The target is a DUF4313 domain-containing protein from Bacteroidales.

Target sequence: MTGMHEKYSWEGIKFEIVFEDSQGNPLDAENMVFRFIYRDEAGQSCIISQNGDERINCVFRDGKLIGIFEPNTFRRGILTVERRFCREDPDFEKGYCPYGRQEATNIKII

Starting nanobody, numbered sequentially along the chain: QVQLQESGGGLVQAGGSLRLSCAASGRSVNDFAMGWFRKAPGKEREFVAAIQPSDDSTYYADSVKGRFAFSRDNAKNTVYLQMNSLKPEDTAVYYCVAIEAKSSGANRERIREYWGQGTQVTVSS

Here is the predicted structure of the unmutated complex.
């Protein structure tokens, strides 16, 4: 598969997170509530999340939402991600709704 | 692309029941996180319910918990919102939503949202 990105475990990783409407037009990511849970094949995990102005492992900068993994977050293997989304809802503890399915990313830790 | 069509709205007396349907075409409902939102006049759009695609775990706003039930019928490619013990406060346009990741990778995560046109629910006292 073209597009597999190999990263050494000691590299930092940055990527843009983009939300789109049904026609592929960008939506305002700044107000989206989500929790993405990344896992490697060695049992490491890391969360990227946004809930209002509370951000974990991401920043909103220059109109873009950027996910960030510090060096040495993962040990080895293909990263998978579980994505949980919520619309604004004060009735959920942190505003999350499970999406549930683990999916492979194109990132492999070597 | 997925197209979402809601149906089953209407006028009902308080205490009554309705079942909303959201039929998907083009793609399987199992490819998406599915949810229901509602918009009442003079109020912001609010979350009602969501269903997890992997194990059908369901989540509800506190205002509807215990009264509404969200389900999926994969054979009909349709999700349902069973609404019981309806109150005048439930009056709103109800929207079905599907959310998917278009790509997952080192350069970009792309998340796409598909919305239905909405169906009106009116609960008279």
């Amino acid at each position: 598969m073209t597009g597999m990105h190999e990263k050494y475990s000691w590299e930092g990783i940055k990527f843009e997170i983009v939300f789109e409407d049904s026609q592929g037009n960008p939506l305002d990511a700044e107000n989206m509530v989500f929790r993405f849970i990344y896992r490697d094949e060695a049992g490491q995990s890391c969360i990227i999340s946004q809930n209002g102005d509370e951000r974990i492992n991401c920043v909103f900068r220059d109109g873009k939402l950027i996910g960030i993994f510090e060096p040495n977050t993962f040990r080895r293997g293909i990263l998978t991600v579980e994505r949980r989304f919520c619309r604004e809802d004060p009735d959920f503890e942190k505003g999350y709704c499970p999406y549930g399915r683990q999916e492979a990313t194109n990132i492999k830790i070597i | 692309q997925v197209q979402l069509q809601e149906s089953g709205g209407g006028l009902v007396q308080a205490g009554g029941s309705l079942r909303l349907s959201c039929a998907a075409s083009g793609r399987s409902v199992n490819d998406f996180a599915m949810g229901w939102f509602r918009k009442a006049p003079g109020k912001e759009r609010e979350f009602v319910a969501a269903i997890q695609p992997s194990d059908d775990s369901t989540y509800y706003a506190d205002s509807v918990k215990g009264r509404f039930a969200f389900s999926r019928d994969n054979a009909k490619n349709t999700v349902y919102l069973q609404m019981n013990s309806l109150k005048p406060e439930d009056t709103a346009v109800y929207y079905c939503v599907a959310i998917e990741a278009k790509s997952s990778g080192a350069n970009r995560e792309r998340i796409r949202e598909y919305w239905g046109q909405g169906t009106q629910v009116t609960v008279s006292s």

All structures and binding changes described here are computational predictions, not measurements.

## Design 1: positions 103 and 110

With p.Ser103Asp and p.Arg110Tyr in the binder's CDR3, predicted binding worsens. In the starting nanobody, Ser103 only grazes target Arg83, while Arg110 lies against target Glu20 and forms a salt bridge with it. The variant cannot be placed reliably on the target, so its contacts are unknown. Losing a positive charge beside Glu20 is a plausible cost, but the two mutations are not tested apart. The starting nanobody remains the template, the best design so far and the one that receives the next mutations.

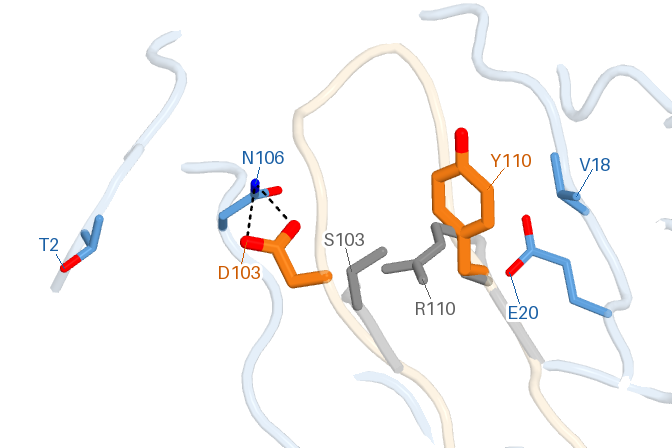
Binder mutations p.Ser103Asp and p.Arg110Tyr, with old side chains in gray, new ones in orange, and target Thr2, Val18, Glu20 and Asn106 in blue. Here and below, any dashes link polar atoms that lie close in one sampled model; the description keeps to bonds found in a majority of the models.

## Design 2: positions 104 and 106

After p.Ser104Glu and p.Ala106Pro in CDR3, the binder is predicted to hold the target more tightly than the template does. Binder Ser104 has no consistent partner, and the glutamate only brushes target Thr2 and Asn106. At binder position 106, proline rests against target His5, which alanine scarcely reaches.

Proline restricts the backbone and may steady the loop as well as add contact, though neither mutation can be credited alone. The gain comes even as target Arg87 loses its packing with binder Phe37 and its salt bridge with binder Glu113. Both mutations enter the template.

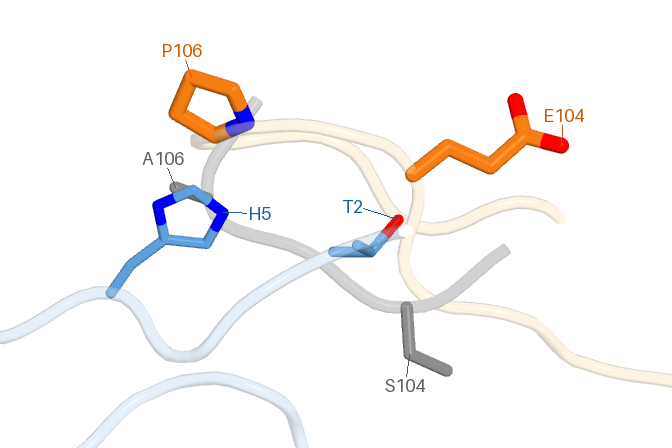
Mutations p.Ser104Glu and p.Ala106Pro with target Thr2 and His5, the old binder overlaid on the new pose.

## Design 3: position 59

For p.Tyr59Asn in CDR2, predicted binding moves neither up nor down. The binder's tyrosine packs against target Pro98, whereas the smaller asparagine only skims target Pro98 and Tyr99. Aromatic rings often pair well with proline, but this pairing appears dispensable. The template keeps Tyr59.

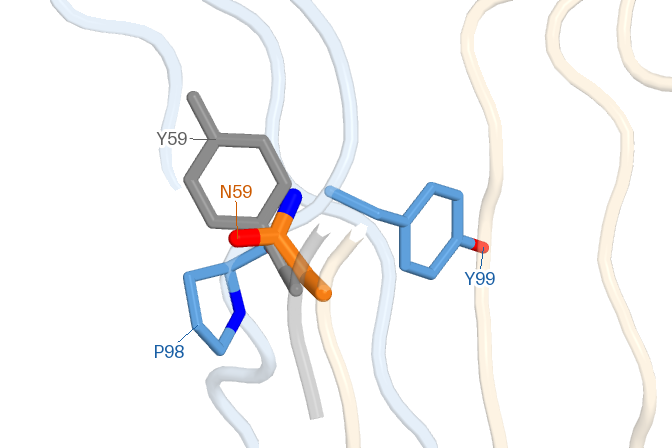
Mutation p.Tyr59Asn with target Pro98 and Tyr99.

## Design 4: positions 105 and 110

For the CDR3 variant carrying p.Gly105Asn and p.Arg110Leu, the computed result is a loss of binding relative to the template. Binder Gly105 lightly touches target Thr2, His5 and Asn106, and asparagine keeps only the faint contact with Asn106. Binder Leu110 packs against target Val18 and Glu20 but cannot make arginine's salt bridge.

Elsewhere, binder Arg108 gains a bridge to target Glu20, and binder Gln52 loses contact with target Gly100. Both designs that remove Arg110 fare worse, which suggests that arginine suits this acidic spot, although each carries a second mutation. The template is unchanged.

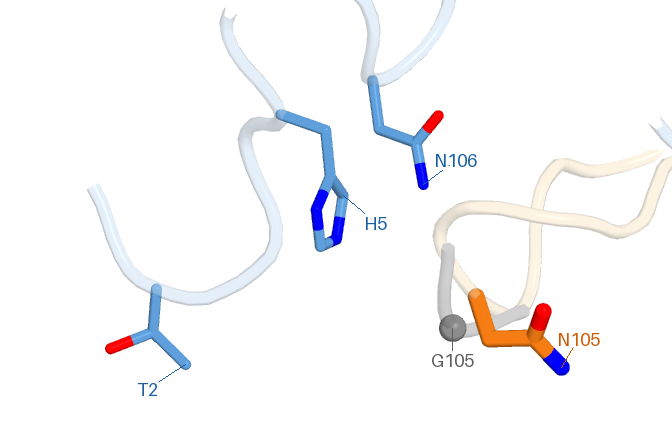
Mutation p.Gly105Asn with target Thr2, His5 and Asn106.

## Design 5: positions 104 and 109

The CDR3 pair p.Glu104Gln and p.Glu109Tyr is evaluated for its effect on binding, and the prediction is strongly unfavorable. Binder Glu104 is peripheral, just reaching target Thr2 and Asn106. Binder Glu109 is far more engaged: its backbone hydrogen-bonds to that of target Glu16 and Val18, and it packs against target Phe15, hydrogen-bonds to target Tyr38 and forms a salt bridge with target Arg83.

No dependable pose emerges for the variant. The likelier cause is the bulky, neutral tyrosine replacing a well-paired carboxylate, though this is not isolated. Neither mutation is kept.

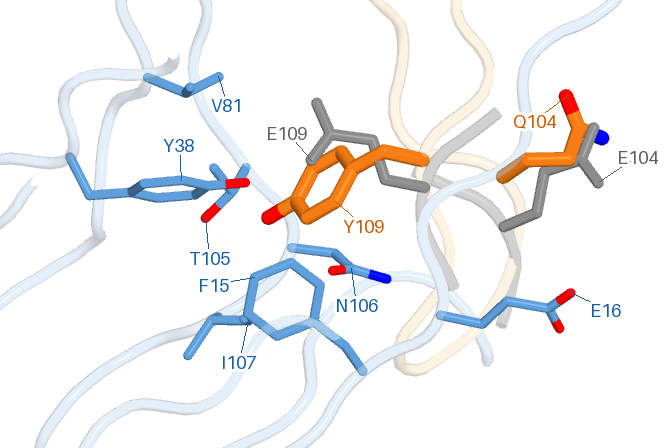
Mutations p.Glu104Gln and p.Glu109Tyr with target residues including Phe15, Glu16, Tyr38 and Asn106.

## Design 6: position 113

Predicted binding holds with p.Glu113Gln in CDR3. Either residue makes backbone hydrogen bonds to target Glu20 and Ser22, and these need no particular side chain. Binder Gln52 loses its packing against target Gly100 without evident cost. The negative charge at binder position 113 therefore seems unnecessary, but removing it brings no gain, and the template stays as it is.

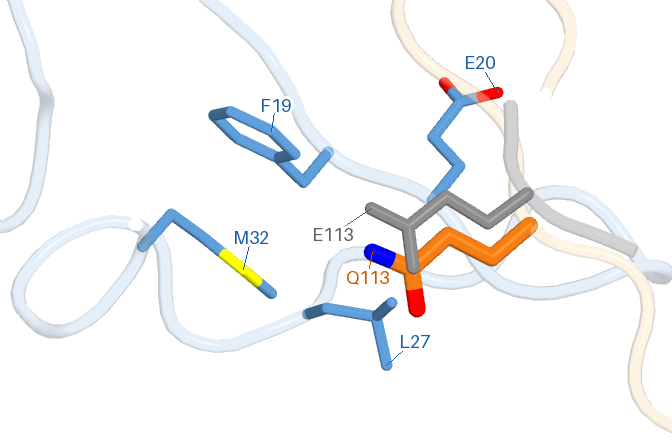
Mutation p.Glu113Gln with target Phe19, Glu20, Leu27 and Met32.

## Design 7: position 112

After p.Arg112Glu in CDR3, the binder is expected to hold the target far more loosely than the template does. Binder Arg112 lies against target Glu20 and forms a salt bridge with it, while the variant has no trustworthy placement. The charge reversal removes that attraction and probably adds repulsion from target Glu20 and neighboring Asp21. Because this is a single mutation, the loss can be assigned to position 112, and the template retains its arginine.

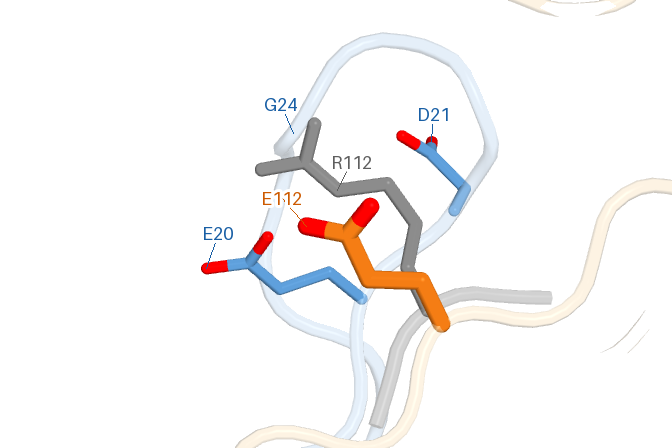
Mutation p.Arg112Glu with target Glu20, Asp21 and Gly24, the variant overlaid on the earlier design's pose.

## Design 8: positions 105 and 113

With p.Gly105Ile and p.Glu113Tyr in CDR3, the direction of predicted binding is upward. Binder Ile105 packs against target Asn106 and Ile107, where glycine offers only glancing contacts. Binder Tyr113 preserves the backbone bonds to target Glu20 and Ser22 and adds packing against target Phe19.

Binder Arg108 also settles against target Glu16, and binder Glu109 against target Tyr38, while binder Asn107 loses contact with target Phe15. Covering more nonpolar surface without disturbing the backbone pairing may explain the gain, but this design does not show how it is shared. Both mutations join the template.

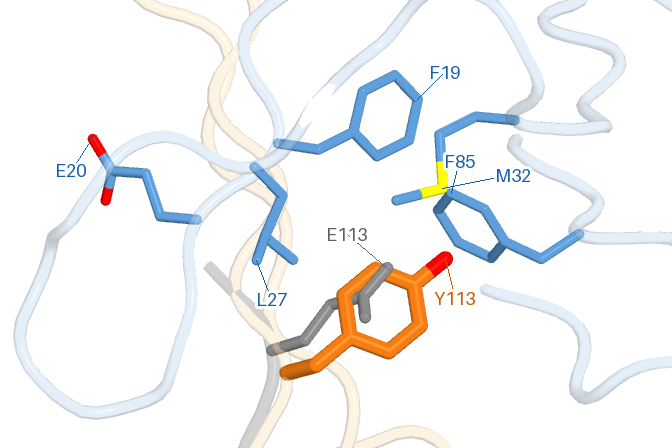
Mutation p.Glu113Tyr with target Phe19, Glu20, Leu27, Met32 and Phe85.

## Design 9: positions 108 and 113

For the CDR3 variant with p.Arg108Lys and p.Tyr113Trp, the modelled result is a loss of binding relative to the template. Binder Arg108 packs against target Glu16 and Val18 and bridges to target Glu20. Lysine, despite its equal charge, keeps only the Val18 contact. Binder Trp113 reaches target Leu27 and Phe85 but gives up the packing with target Phe19 and the backbone bond to target Ser22.

Lysine may lack the reach of arginine, and the larger ring may pull the backbone out of line. Either could account for the result, and neither mutation is carried forward.

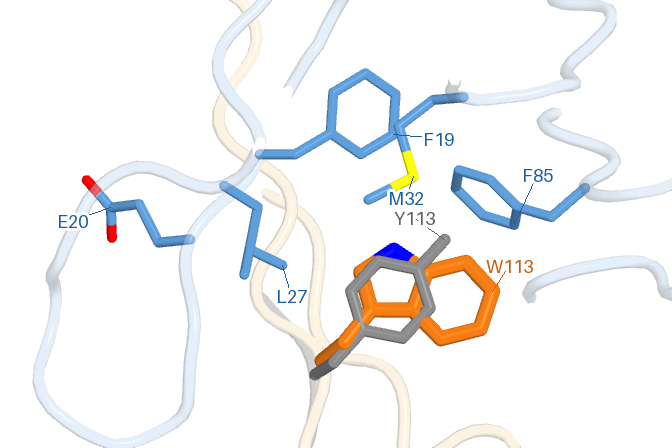
Mutation p.Tyr113Trp with target Phe19, Glu20, Leu27, Met32 and Phe85.

## Design 10: positions 106 and 107

When p.Pro106Val and p.Asn107Arg in CDR3 are assessed together, the predicted effect on binding is strongly unfavorable. In the template, Pro106 rests on target His5, and Asn107 pairs its backbone with that of target Glu16. The variant's pose is too uncertain to offer contacts that explain the loss. Removing proline's constraint or adding a long, charged side chain could upset the loop where it meets the target strand. The template keeps both residues.

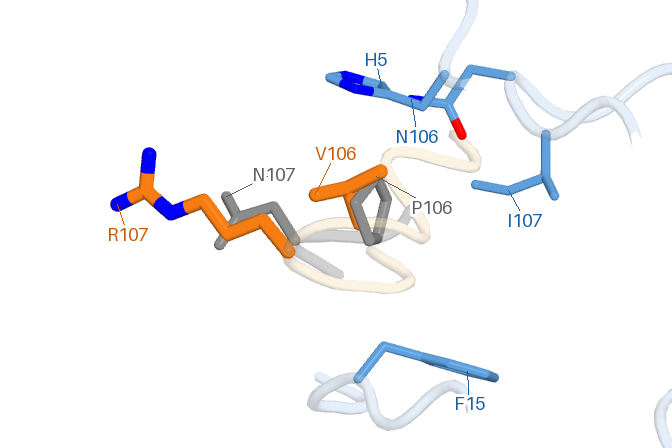
Mutations p.Pro106Val and p.Asn107Arg with target His5, Phe15, Asn106 and Ile107.

## Design 11: position 101

Computed binding worsens with p.Ala101Gln in CDR3. Alanine and glutamine both pack against target Arg83, so the contacts do not explain the difference. A longer polar side chain may simply be harder to accommodate here. Ala101 stays in the template.

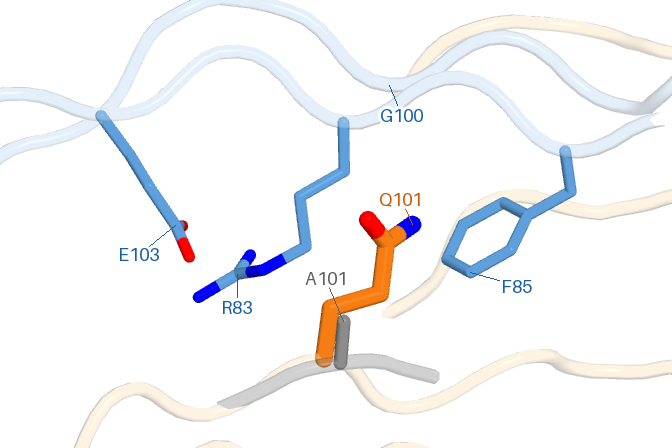
Mutation p.Ala101Gln with target Arg83, Phe85, Gly100 and Glu103.

## Design 12: position 53

After p.Pro53Lys in CDR2, the binder is predicted to grip the target more tightly than the template does. Binder Pro53 packs against target Arg101. Lysine instead lies against target Tyr99, makes a backbone hydrogen bond with it, and forms a salt bridge with target Glu103. Unlike proline, lysine has a backbone NH to donate, so both main chain and side chain may contribute.

Nearby, binder Asp55 gains a salt bridge with target Arg101, and binder Ala101 gains packing and a backbone hydrogen bond to target Tyr99. Lys53 enters the template.

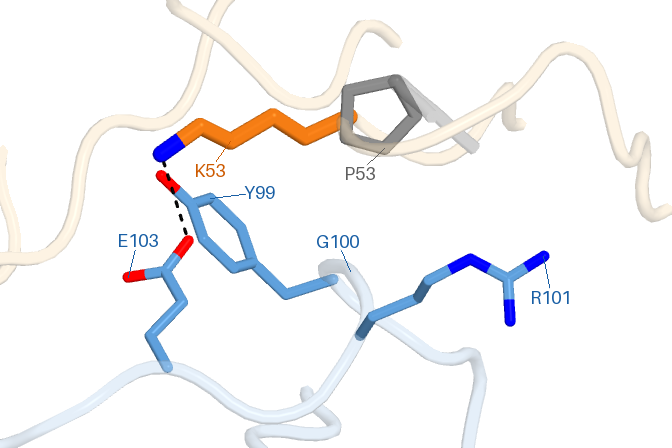
Mutation p.Pro53Lys with target Tyr99, Gly100, Arg101 and Glu103.

## Design 13: position 55

For p.Asp55Leu in CDR2, predicted binding moves upward. The binder trades aspartate's salt bridge with target Arg101 for leucine's packing against the same residue. Binder Gln52 also gains contact with target Tyr99, and binder Tyr59 with target Glu88.

Arginine has a nonpolar stem as well as a charged tip, and covering it may be worth more here than an ion pair that must compete with water. Leu55 is carried forward.

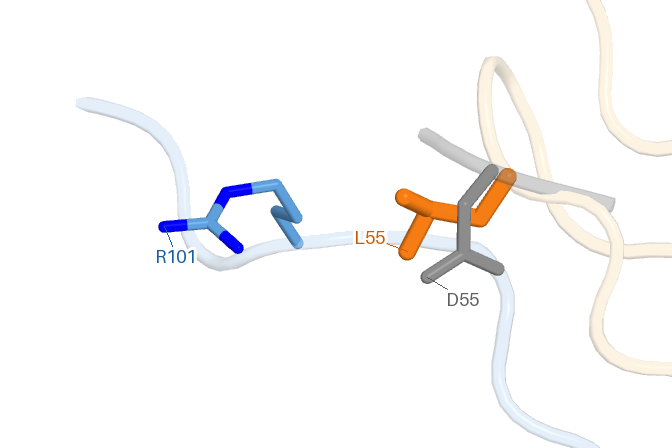
Mutation p.Asp55Leu with target Arg101.

## Design 14: position 33

For the CDR1 variant p.Ala33Trp, the predicted result is a loss of binding relative to the template. Binder Ala33 sits against target Tyr99, whereas tryptophan contacts target Phe85. Binder Phe47 parts from target Cys97, binder Gln52 parts from target Pro98, and binder Lys53 loses its backbone bond to target Tyr99. Losses along consecutive target residues suggest that the large ring wedges this segment away from the binder. The template keeps Ala33.

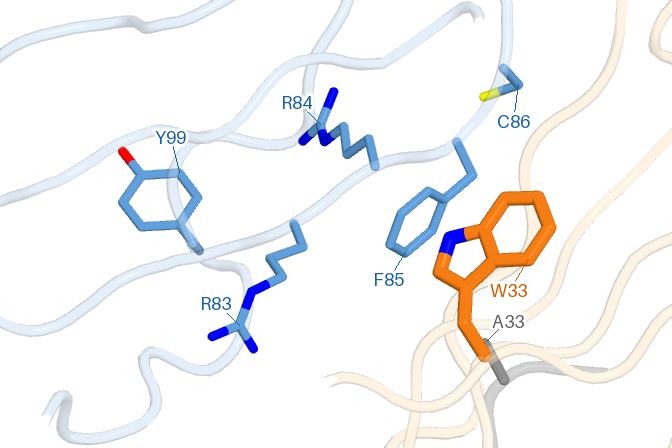
Mutation p.Ala33Trp with target residues including Arg83, Phe85 and Tyr99.

## Design 15: position 105

The CDR3 reversion p.Ile105Gly is evaluated for its effect on binding, and the computed call is neutral. In the current template, Ile105 packs against target Phe15, Thr105 and Ile107. Glycine instead makes a backbone hydrogen bond to target Asn106, while binder Arg108 loses its packing with target Glu16 and binder Glu109 its packing with target Tyr38.

The new bond may offset the lost packing, or that packing may matter little. This hints that Tyr113 supplies more of the gain in design 8, although the binder has since changed. The template retains Ile105.

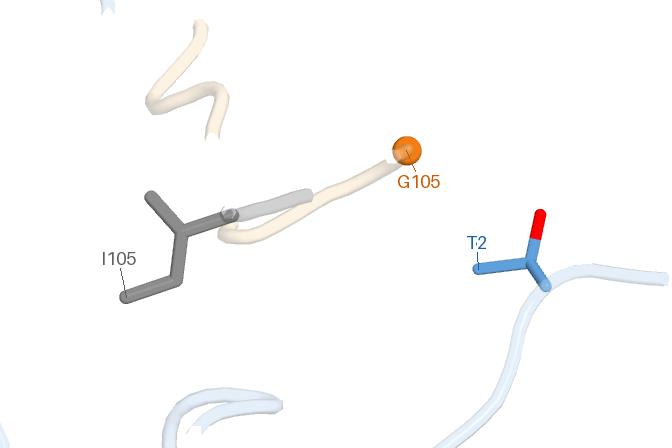
Mutation p.Ile105Gly with target Thr2, the old binder overlaid on the new pose.

## Design 16: positions 52 and 59

With p.Gln52Gly and p.Tyr59Lys in CDR2, predicted binding holds. Binder Gln52 packs along target Pro98, Tyr99 and Gly100, which glycine hardly reaches. At binder position 59, tyrosine's contacts with target Glu88 and Pro98 give way to lysine's with target Cys97.

Neighbors appear to compensate: binder Ser54 gains a backbone hydrogen bond to target Arg101, and binder Leu55 extends its packing to target Pro98 and Gly100. With no net gain, neither mutation is adopted.

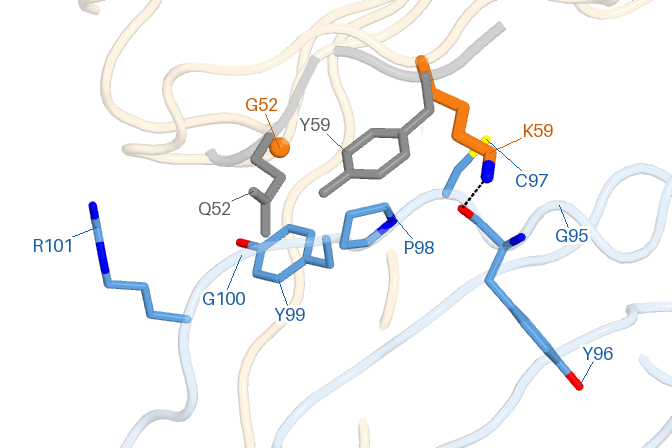
Mutations p.Gln52Gly and p.Tyr59Lys with the target segment from Gly95 to Arg101.

## The resulting binder and what the target favors

Design 13 is the best overall, carrying p.Pro53Lys, p.Asp55Leu, p.Ser104Glu, p.Gly105Ile, p.Ala106Pro and p.Glu113Tyr. Its predicted binding is far better than that of the starting nanobody, and its interface is modelled with confidence.

Final sequence: QVQLQESGGGLVQAGGSLRLSCAASGRSVNDFAMGWFRKAPGKEREFVAAIQKSLDSTYYADSVKGRFAFSRDNAKNTVYLQMNSLKPEDTAVYYCVAIEAKSEIPNRERIRYYWGQGTQVTVSS

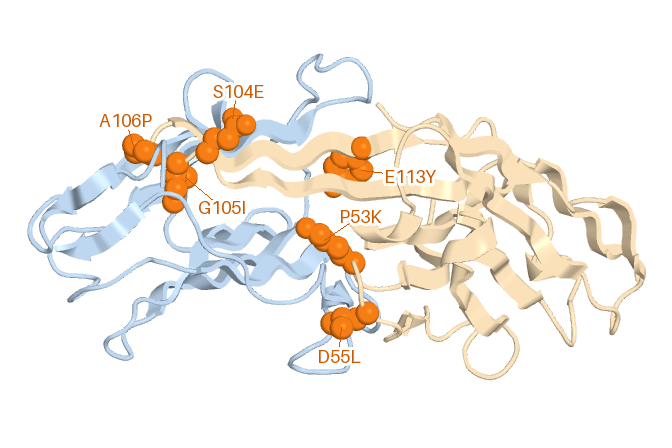
The whole final complex, with the target in pale blue, the binder in pale orange, and side chains that differ from the start as orange spheres.

The predictions favor a CDR3 that runs alongside the target from Glu16 to Ser22, held by backbone hydrogen bonds from binder positions 107, 109, 111 and 113. Along it, they favor arginines at 108, 110 and 112 around target Glu20, with the clearest evidence at 112, and glutamate at 109 facing target Tyr38 and Arg83. Binder Ile111 covers target Phe19, Phe36 and Phe85 and looks like a hydrophobic anchor, though it is never varied. Binder Pro106 and Tyr113 are worth keeping, with the caveat that each arrives with a second mutation.

Around target Tyr99, the predictions favor lysine at binder position 53 for its backbone bond and its reach to target Glu103, leucine at 55 against target Arg101, and small side chains at binder positions 33 and 101. Binder positions 59 and 105 allow some variation, as does 52 when changed along with 59.

The changes to avoid, on these predictions, are an acid at binder position 112 and added bulk at 33 or 101. Paired mutations also argue, less directly, against replacing binder Arg108, Glu109 or Arg110, placing tryptophan at 113, or disturbing Pro106 and Asn107 where CDR3 joins the target strand.